# Designing a minibinder against an Acidithrix MarR family protein

The site on this MarR family protein from Acidithrix poses a mixed chemical problem. Its helices carry nonpolar side chains next to acidic ones, and an adjoining loop offers both a leucine and exposed backbone groups. A binder must cover the greasy surfaces while supplying partners for any polar groups it takes away from water.

Target sequence: MLNEGIWLNQREQNAWRKFLTLNALLMSRLDADLVAAHSISLAEYEVLVHLSEALGGTMRMSALANACFVSRSGLTRRLEHMVAAGFVEKTTCPTDRRGMNATITPLGFDKLNEAAPTHVNGVRRYFLSKYDEADLDILTIFVDRPIEELESVAVATSECDSARCPSLS

Starting binder, 66 residues: DLEERVAEVLEQFARSVAFIAGRYESGRISEETAIFWLRRQARNAVRALERVEREDRRRRRRRHHQ

In silico complex, binder last:
């Protein structure tokens, strides 16, 4: 159906506003729960998850920034507290001295696993429990549509960064 | 070189397995948590090997055209 004006129509506005509202409320509540129970933010929790999933617990800083959907400078700021707390170490890339790697520590791994039940319970309680299995399948299909397009842009951008420090992440 | 890149992936995977096993044996994580992370590491190792293979085929095609 063609959009005939510069403004969103009623159906489009409703869907878009509800998506924005859901995202804001959900992210804020998940963050508040992690901070209250574990003294880490949702953003810091995401870093720990990505690093724990990476082989060897290590990622290039550029790859980690891409995975977290932030700039390199944004990632560096996010990591300041985590490095100071001993959850993450930064090291130079073995094959490119100008490259930096981030590696999860044993303390960071323990912190992630202590915090994970809080986060998983929140995601289930606040969001997933509202849907049966058929609803979740439909939701996955619906969100995959725009994600596929948006991820193709992100992958093309990250290819330049990975060429400078062949993967240890 | 393909052999070196495969070895790097296997070394990273072995270190991850040893780390997870150590956390489990010391009582820092449950059986359920250890299994969860081992499954994820195995999947990521397969993905990494597939990427190495694709990059090797792309490199060979570039040399073939030169």
């Amino acid at each position: 159906m063609l959009n005939e004006g510069i403004w969103l129509n009623q159906r489009e506005q409703n869907a878009w506003r509800k998506f924005l509202t859901l995202n804001a409320l959900l992210m804020s509540r998940l963050d508040a729960d992690l901070v209250a129970a574990h003294s880490i933010s949702l953003a810091e929790y995401e870093v720990l998850v990505h690093l724990s999933e990476a082989l060897g617990g290590t990622m290039r800083m550029s790859a980690l920034a891409n995975a977290c959907f932030v700039s390199r400078s944004g990632l560096t700021r996010r990591l300041e507290h985590m490095v100071a707390a001993g959850f993450v170490e930064k090291t130079t890339c073995p094959t490119d001295r100008r490259g930096m790697n981030a590696t999860i520590t044993p303390l960071g791994f323990d912190k992630l696993n202590e915090a994970a039940p809080t986060h998983v319970n929140g995601v289930r309680r606040y969001f997933l429990s509202k849907y049966d299995e058929a609803d979740l399948d439909i939701l996955t299909i619906f969100v995959d549509r725009p994600i596929e397009e948006l991820e193709s842009v992100a992958v093309a951008t990250s290819e330049c960064d990975s060429a400078r420090c062949p993967s240890l992440s | 070189d393909l052999e070196e890149r495969v070895a790097e992936v296997l070394e990273q995977f072995a270190r991850s397995v040893a780390f997870i096993a150590g956390r489990y044996e010391s009582g820092r994580i449950s059986e359920e948590t250890a299994i969860f992370w081992l499954r994820r590491q195995a999947r990521n190792a397969v993905r990494a090997l597939e990427r190495v293979e694709r990059e090797d085929r792309r490199r060979r095609r570039r040399r073939h055209h030169q």

The structures and outcomes described here are a model's predictions, plausible but never checked by measurement. Each design modifies the incumbent, the best binder so far, and is compared with it. Substitutions always belong to the binder, which approaches the site with two helices and the loop between them.

## Design 1: Phe19Tyr and Arg23Leu

With Phe19Tyr and Arg23Leu, both in helix 1, the binder is far less likely to bind, by the model. Phe19 lies against the target's Pro106 and Phe109, while Arg23 touches Phe109 and forms a salt bridge with Asp110. Tyrosine brings a hydroxyl to a nonpolar contact, and leucine cannot pair with an acid. Either could be costly, but the variant has no reliable placement on the target to show which.

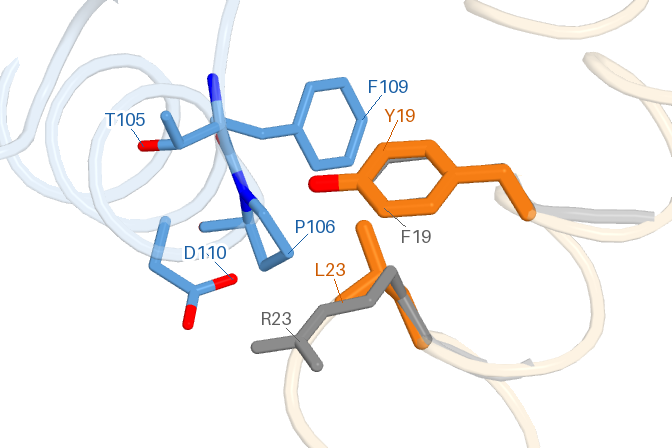
Phe19Tyr and Arg23Leu are overlaid on the incumbent's pose near target Pro106, Phe109 and Asp110, with old side chains gray, new ones orange and target residues blue. Throughout, dashed lines are the polar contacts of just the one model drawn; the text counts only contacts that most of the models share.

## Design 2: Ser16Glu and Arg28Tyr

The modelled interface deteriorates sharply with Ser16Glu and Arg28Tyr. Ser16, in helix 1, hydrogen-bonds to the backbone of target Gly56, and Arg28 reaches from the binder's loop to pair with Asp110. Glutamate may be too long for the serine's place, and tyrosine lacks the charge for a salt bridge.

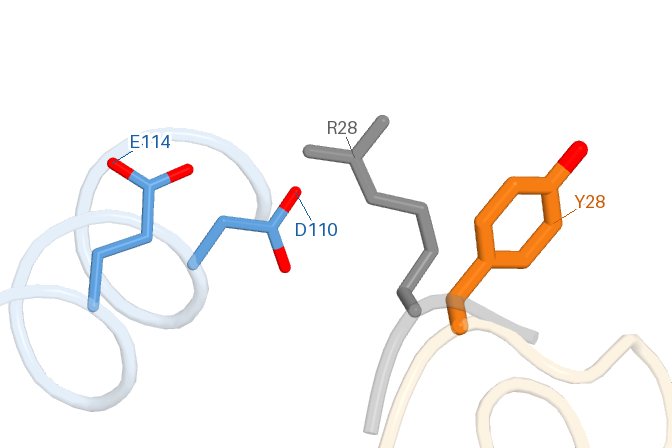
Arg28Tyr is overlaid on the incumbent's pose beside target Asp110 and Glu114.

## Design 3: Phe19Tyr and Arg40Tyr

Pairing Phe19Tyr with Arg40Tyr makes binding much less likely in the model. Arg40, in helix 2, rests along target Glu53 and balances its charge. A tyrosine could cover that side chain but could not neutralize it. The added hydroxyl at position 19 remains an equally possible cause.

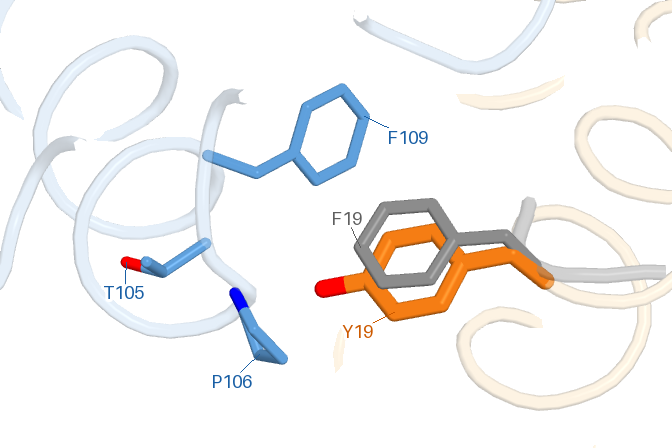
Phe19Tyr is superimposed on the incumbent's pose next to target Thr105, Pro106 and Phe109.

## Design 4: Gln12Leu and Gln41Asn

With Gln12Leu and Gln41Asn, the binder is more likely to bind, by the model. In helix 1, Leu12 keeps the glutamine's contact with target Leu55, now as a match between hydrocarbons, and its backbone gains a hydrogen bond with that of Gly56. In helix 2, Gln41 touches Leu55 and bonds to the backbone of Ser52, Glu53 and Ala54, whereas the shorter Asn41 retains only the Ser52 bond. The binder's Asn44 also loses touch with Leu55.

A better fit around position 12 may outweigh these losses, although neither substitution is tested alone. Both carry forward in the new incumbent.

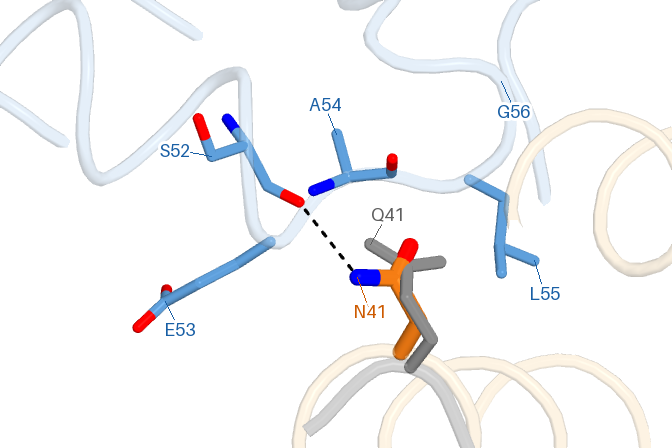
Gln41Asn is shown beside the target stretch from Ser52 to Gly56.

## Design 5: Phe19Tyr and Asn44Gln

Phe19Tyr together with Asn44Gln leaves a far poorer modelled interface. Asn44, in helix 2, hydrogen-bonds to the backbone of target Glu53, and glutamine's extra methylene may carry the amide past that partner. Tyr19 has now accompanied a steep decline with different companions, which casts suspicion on it without isolating its effect.

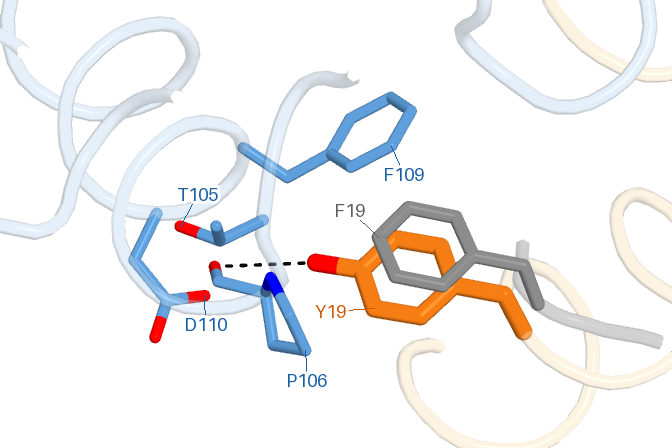
Phe19Tyr is shown with target Pro106, Phe109 and Asp110.

## Design 6: Arg28Ser and Asn44Asp

The predicted chance of binding falls steeply with Arg28Ser and Asn44Asp. Serine cannot replace the loop arginine's salt bridge to target Asp110. Aspartate keeps the shape of Asn44 but cannot donate a hydrogen bond, and it puts a negative charge near target Glu53. Both changes plausibly clash with the site's acidic character.

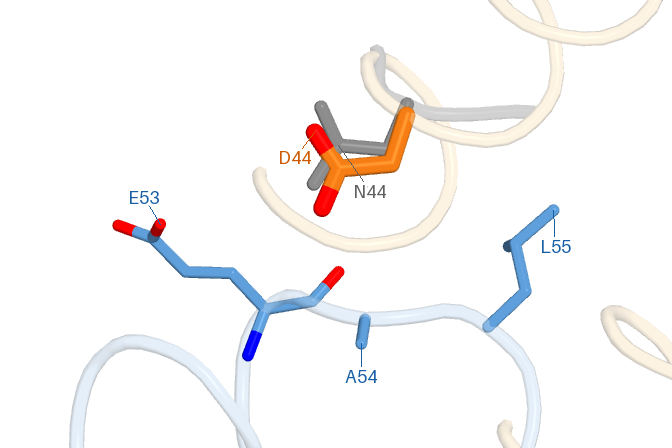
Asn44Asp is laid over the incumbent's pose near target Glu53, Ala54 and Leu55.

## Design 7: Ile29Lys and Trp37Ser

A binder bearing Ile29Lys and Trp37Ser is much less likely to bind, according to the model. Trp37, in helix 2, spreads across the target's Ser52, Glu53, Phe109 and Leu112 and hydrogen-bonds to Asn113. Ile29, in the loop, adjoins Phe109 and Asn113. Serine would leave most of the indole's space empty, and lysine brings charge to the same patch, so the pair probably dismantles the interface's nonpolar center.

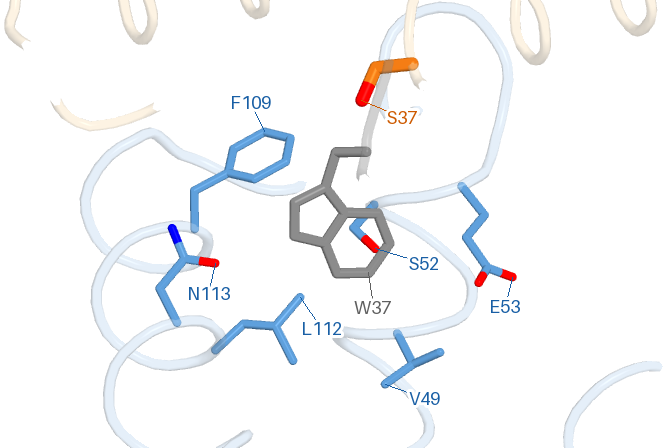
Trp37Ser is shown among target Val49, Ser52, Glu53, Phe109, Leu112 and Asn113.

## Design 8: Glu8Arg and Arg51Lys

Glu8Arg and Arg51Lys cause a severe deterioration of the modelled interface. Glu8 in helix 1 only grazes target Ser167, and Arg51 in helix 2 only grazes Pro166. One substitution reverses a charge and the other conserves it, but such faint contacts do not explain the result.

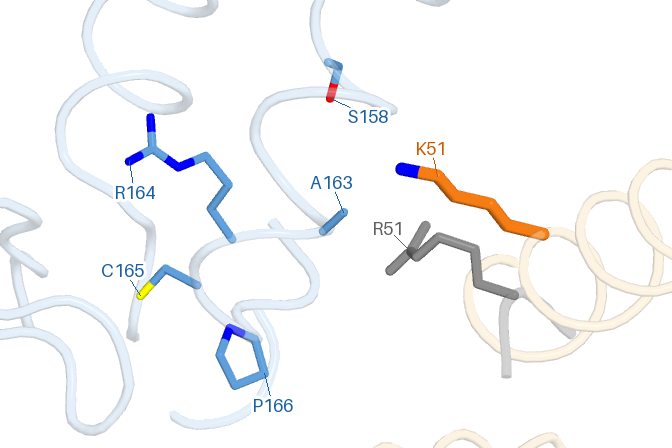
Arg51Lys is shown near target Arg164, Cys165 and Pro166.

## Design 9: Arg23Ala and Arg51Tyr

By the model, Arg23Ala with Arg51Tyr is far less likely to bind. Alanine gives up both the long chain that meets target Phe109 and the charge that pairs with Asp110. That is the more evident explanation, though an aromatic ring at position 51, near target Pro166, may also contribute.

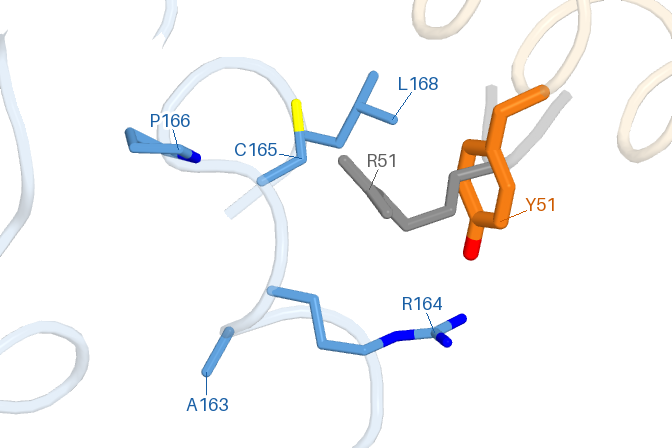
Arg51Tyr is shown alongside target Cys165, Pro166 and Leu168.

## Design 10: Leu12Phe and Glu55Asp

Under Leu12Phe and Glu55Asp, the modelled interface worsens greatly. Phenylalanine is nonpolar like Leu12, but its rigid ring may crowd target Leu55 and Gly56. The binder's own Glu55, in helix 2, scarcely reaches target Pro166; aspartate keeps its charge but generally suits a helix less well.

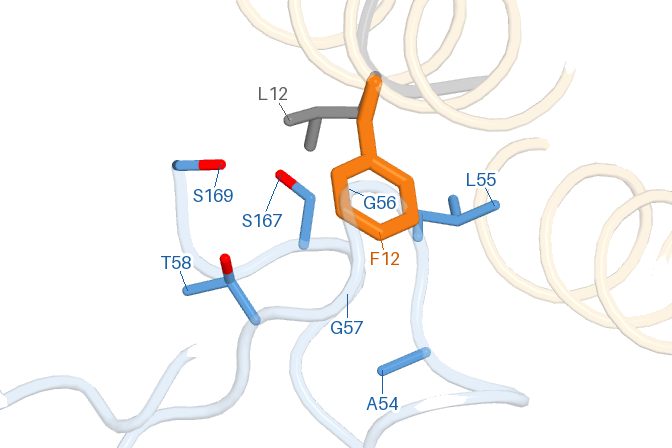
Leu12Phe is overlaid on the incumbent's pose by target Leu55, Gly56 and Gly57.

## Design 11: Ser16Gln and Arg51Phe

Ser16Gln and Arg51Phe make predicted binding much less likely. Glutamine, like glutamate earlier, is considerably longer than the serine that bonds to target Gly56, so limited room could explain both results without invoking charge. Phe51 confounds that reading by removing a charge at the rim near target Pro166.

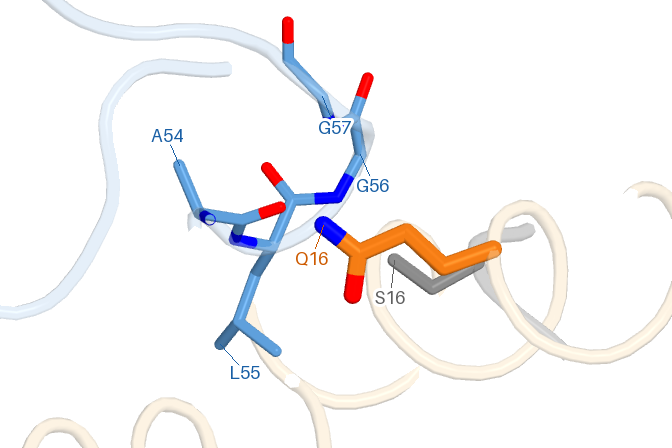
Ser16Gln is superimposed on the incumbent's pose beside target Ala54 through Gly57.

## Design 12: Leu12Ile and Arg23Lys

The conservative pair Leu12Ile and Arg23Lys yields a drastically poorer modelled interface. Isoleucine branches closer to the backbone than leucine, which may disturb the fit against target Leu55. Lysine stays positive but lacks arginine's reach and flat guanidinium group for meeting Phe109 and Asp110. Shape thus seems to matter at one or both positions.

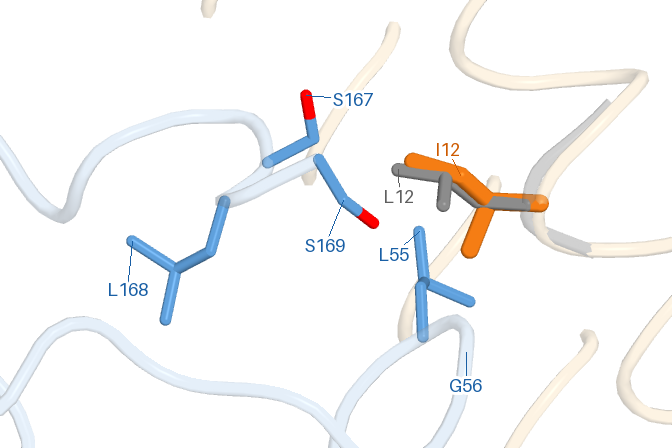
Leu12Ile is laid over the incumbent's pose near target Leu55 and Gly56.

## Design 13: Glu8Asn and Arg40Gln

With Glu8Asn and Arg40Gln, the model finds binding far less likely. Glutamine, like tyrosine before it, cannot sustain Arg40's salt bridge to target Glu53. Glu8 makes only a glancing contact with target Ser167, yet it also changes in the unfavorable design 8, so it cannot be dismissed.

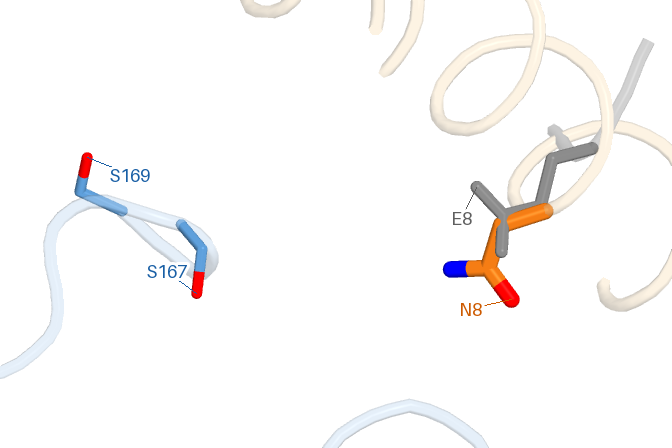
Glu8Asn is shown with target Ser167 and Ser169.

## Design 14: Ile20Gln and Ala45Leu

A large deterioration of the modelled interface follows Ile20Gln and Ala45Leu. Ala45, in helix 2, sits against target Leu55, where a leucine may be too bulky. Ile20, in helix 1, merely brushes target Phe109, but a polar replacement could loosen the nonpolar surroundings.

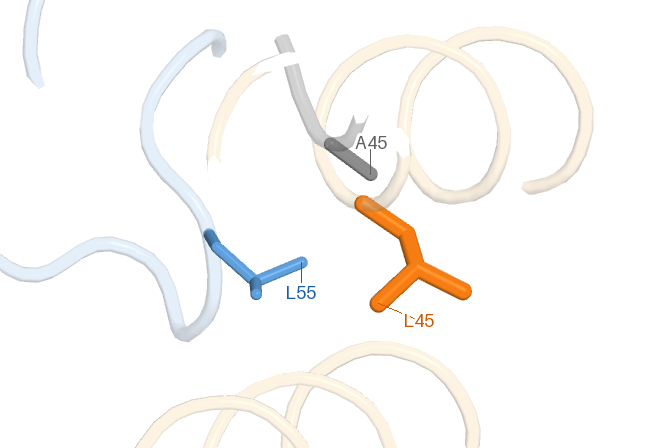
Ala45Leu is shown next to target Leu55.

## Design 15: Leu12Arg and Arg15Thr

Leu12Arg and Arg15Thr, both in helix 1, render the binder much less likely to bind in the model. Arginine puts a long, charged side chain where leucine meets target Leu55 and, like phenylalanine and isoleucine, alters the shape there. Arg15 is only in faint contact with target Gly56, though threonine's branching could weaken the helix.

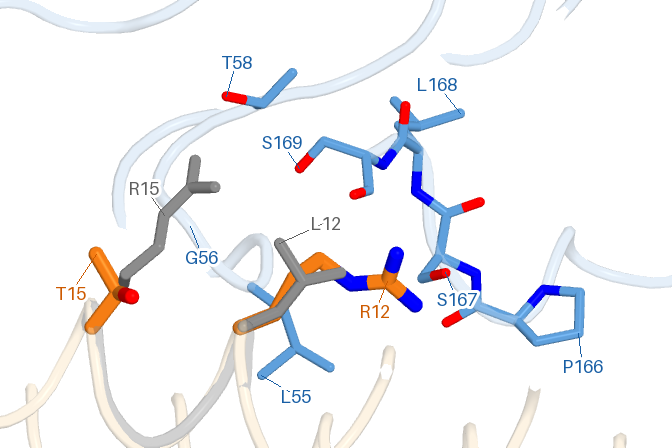
Leu12Arg and Arg15Thr are overlaid on the incumbent's pose near target Leu55, Gly56 and Ser167.

## Design 16: Asn44Thr and Ala48Glu

With Asn44Thr and Ala48Glu, both in helix 2, the modelled interface improves. Thr44 preserves the hydrogen bond to the backbone of target Glu53 and restores contact with Leu55, while the binder's Asn41 regains a bond to Glu53's backbone. Glu48, like the alanine before it, only skims Leu55.

Threonine may suit this spot because it is a short donor, unlike glutamine or aspartate, with a methyl group for nonpolar contact. Its effect cannot be separated from that of Glu48, and both carry forward.

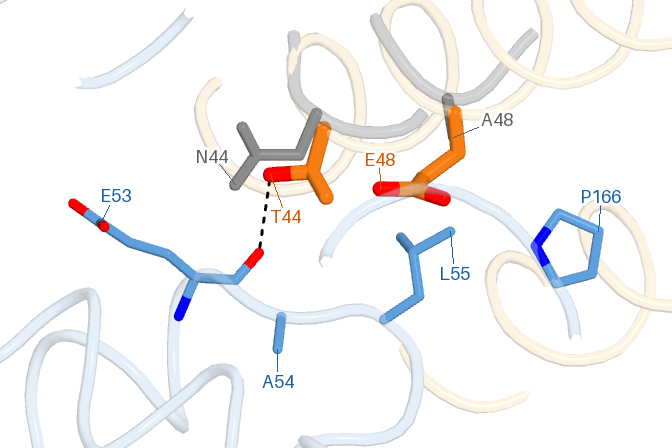
Asn44Thr and Ala48Glu are shown with target Glu53, Ala54, Leu55 and Pro166.

## The resulting binder

The best design overall combines Gln12Leu, Gln41Asn, Asn44Thr and Ala48Glu. It is far more likely to bind than the starting sequence, by the model, and its interface is predicted with confidence. Leu12 still meets target Leu55, although its backbone bond to Gly56 is no longer evident, and the binder's Thr33 now touches target Asn113.

Final sequence: DLEERVAEVLELFARSVAFIAGRYESGRISEETAIFWLRRNARTAVRELERVEREDRRRRRRRHHQ

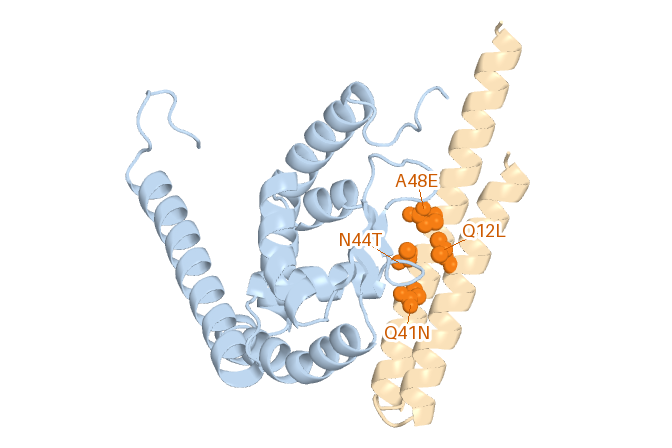
The final complex shows the target in pale blue and the binder in pale orange, with side chains that differ from the start as orange spheres.

## What this target wants from a binder

The predictions favor a close nonpolar enclosure for target Leu55, built from the binder's Leu12, Phe13, Ala45 and Thr44. They favor short polar side chains along the neighboring backbone: Ser16 for target Gly56, Asn41 for Ser52 and Glu53, and Thr44 for Glu53.

Around target Phe109, the favored binder keeps large hydrophobic residues, namely Phe19, Ile29 and the broadly engaged Trp37. Arginines answer the target's acids, with Arg23 and Arg28 at Asp110 and Arg40 at Glu53.

The predictions argue against replacing those arginines, shrinking Trp37, adding polarity at 19 or 29, enlarging 16 or 45, reshaping Leu12, or placing an acid at 44. Even peripheral positions such as 8 and 51 cannot be assumed free to vary. Because every substitution is tested with a partner, these preferences for individual positions remain inferences.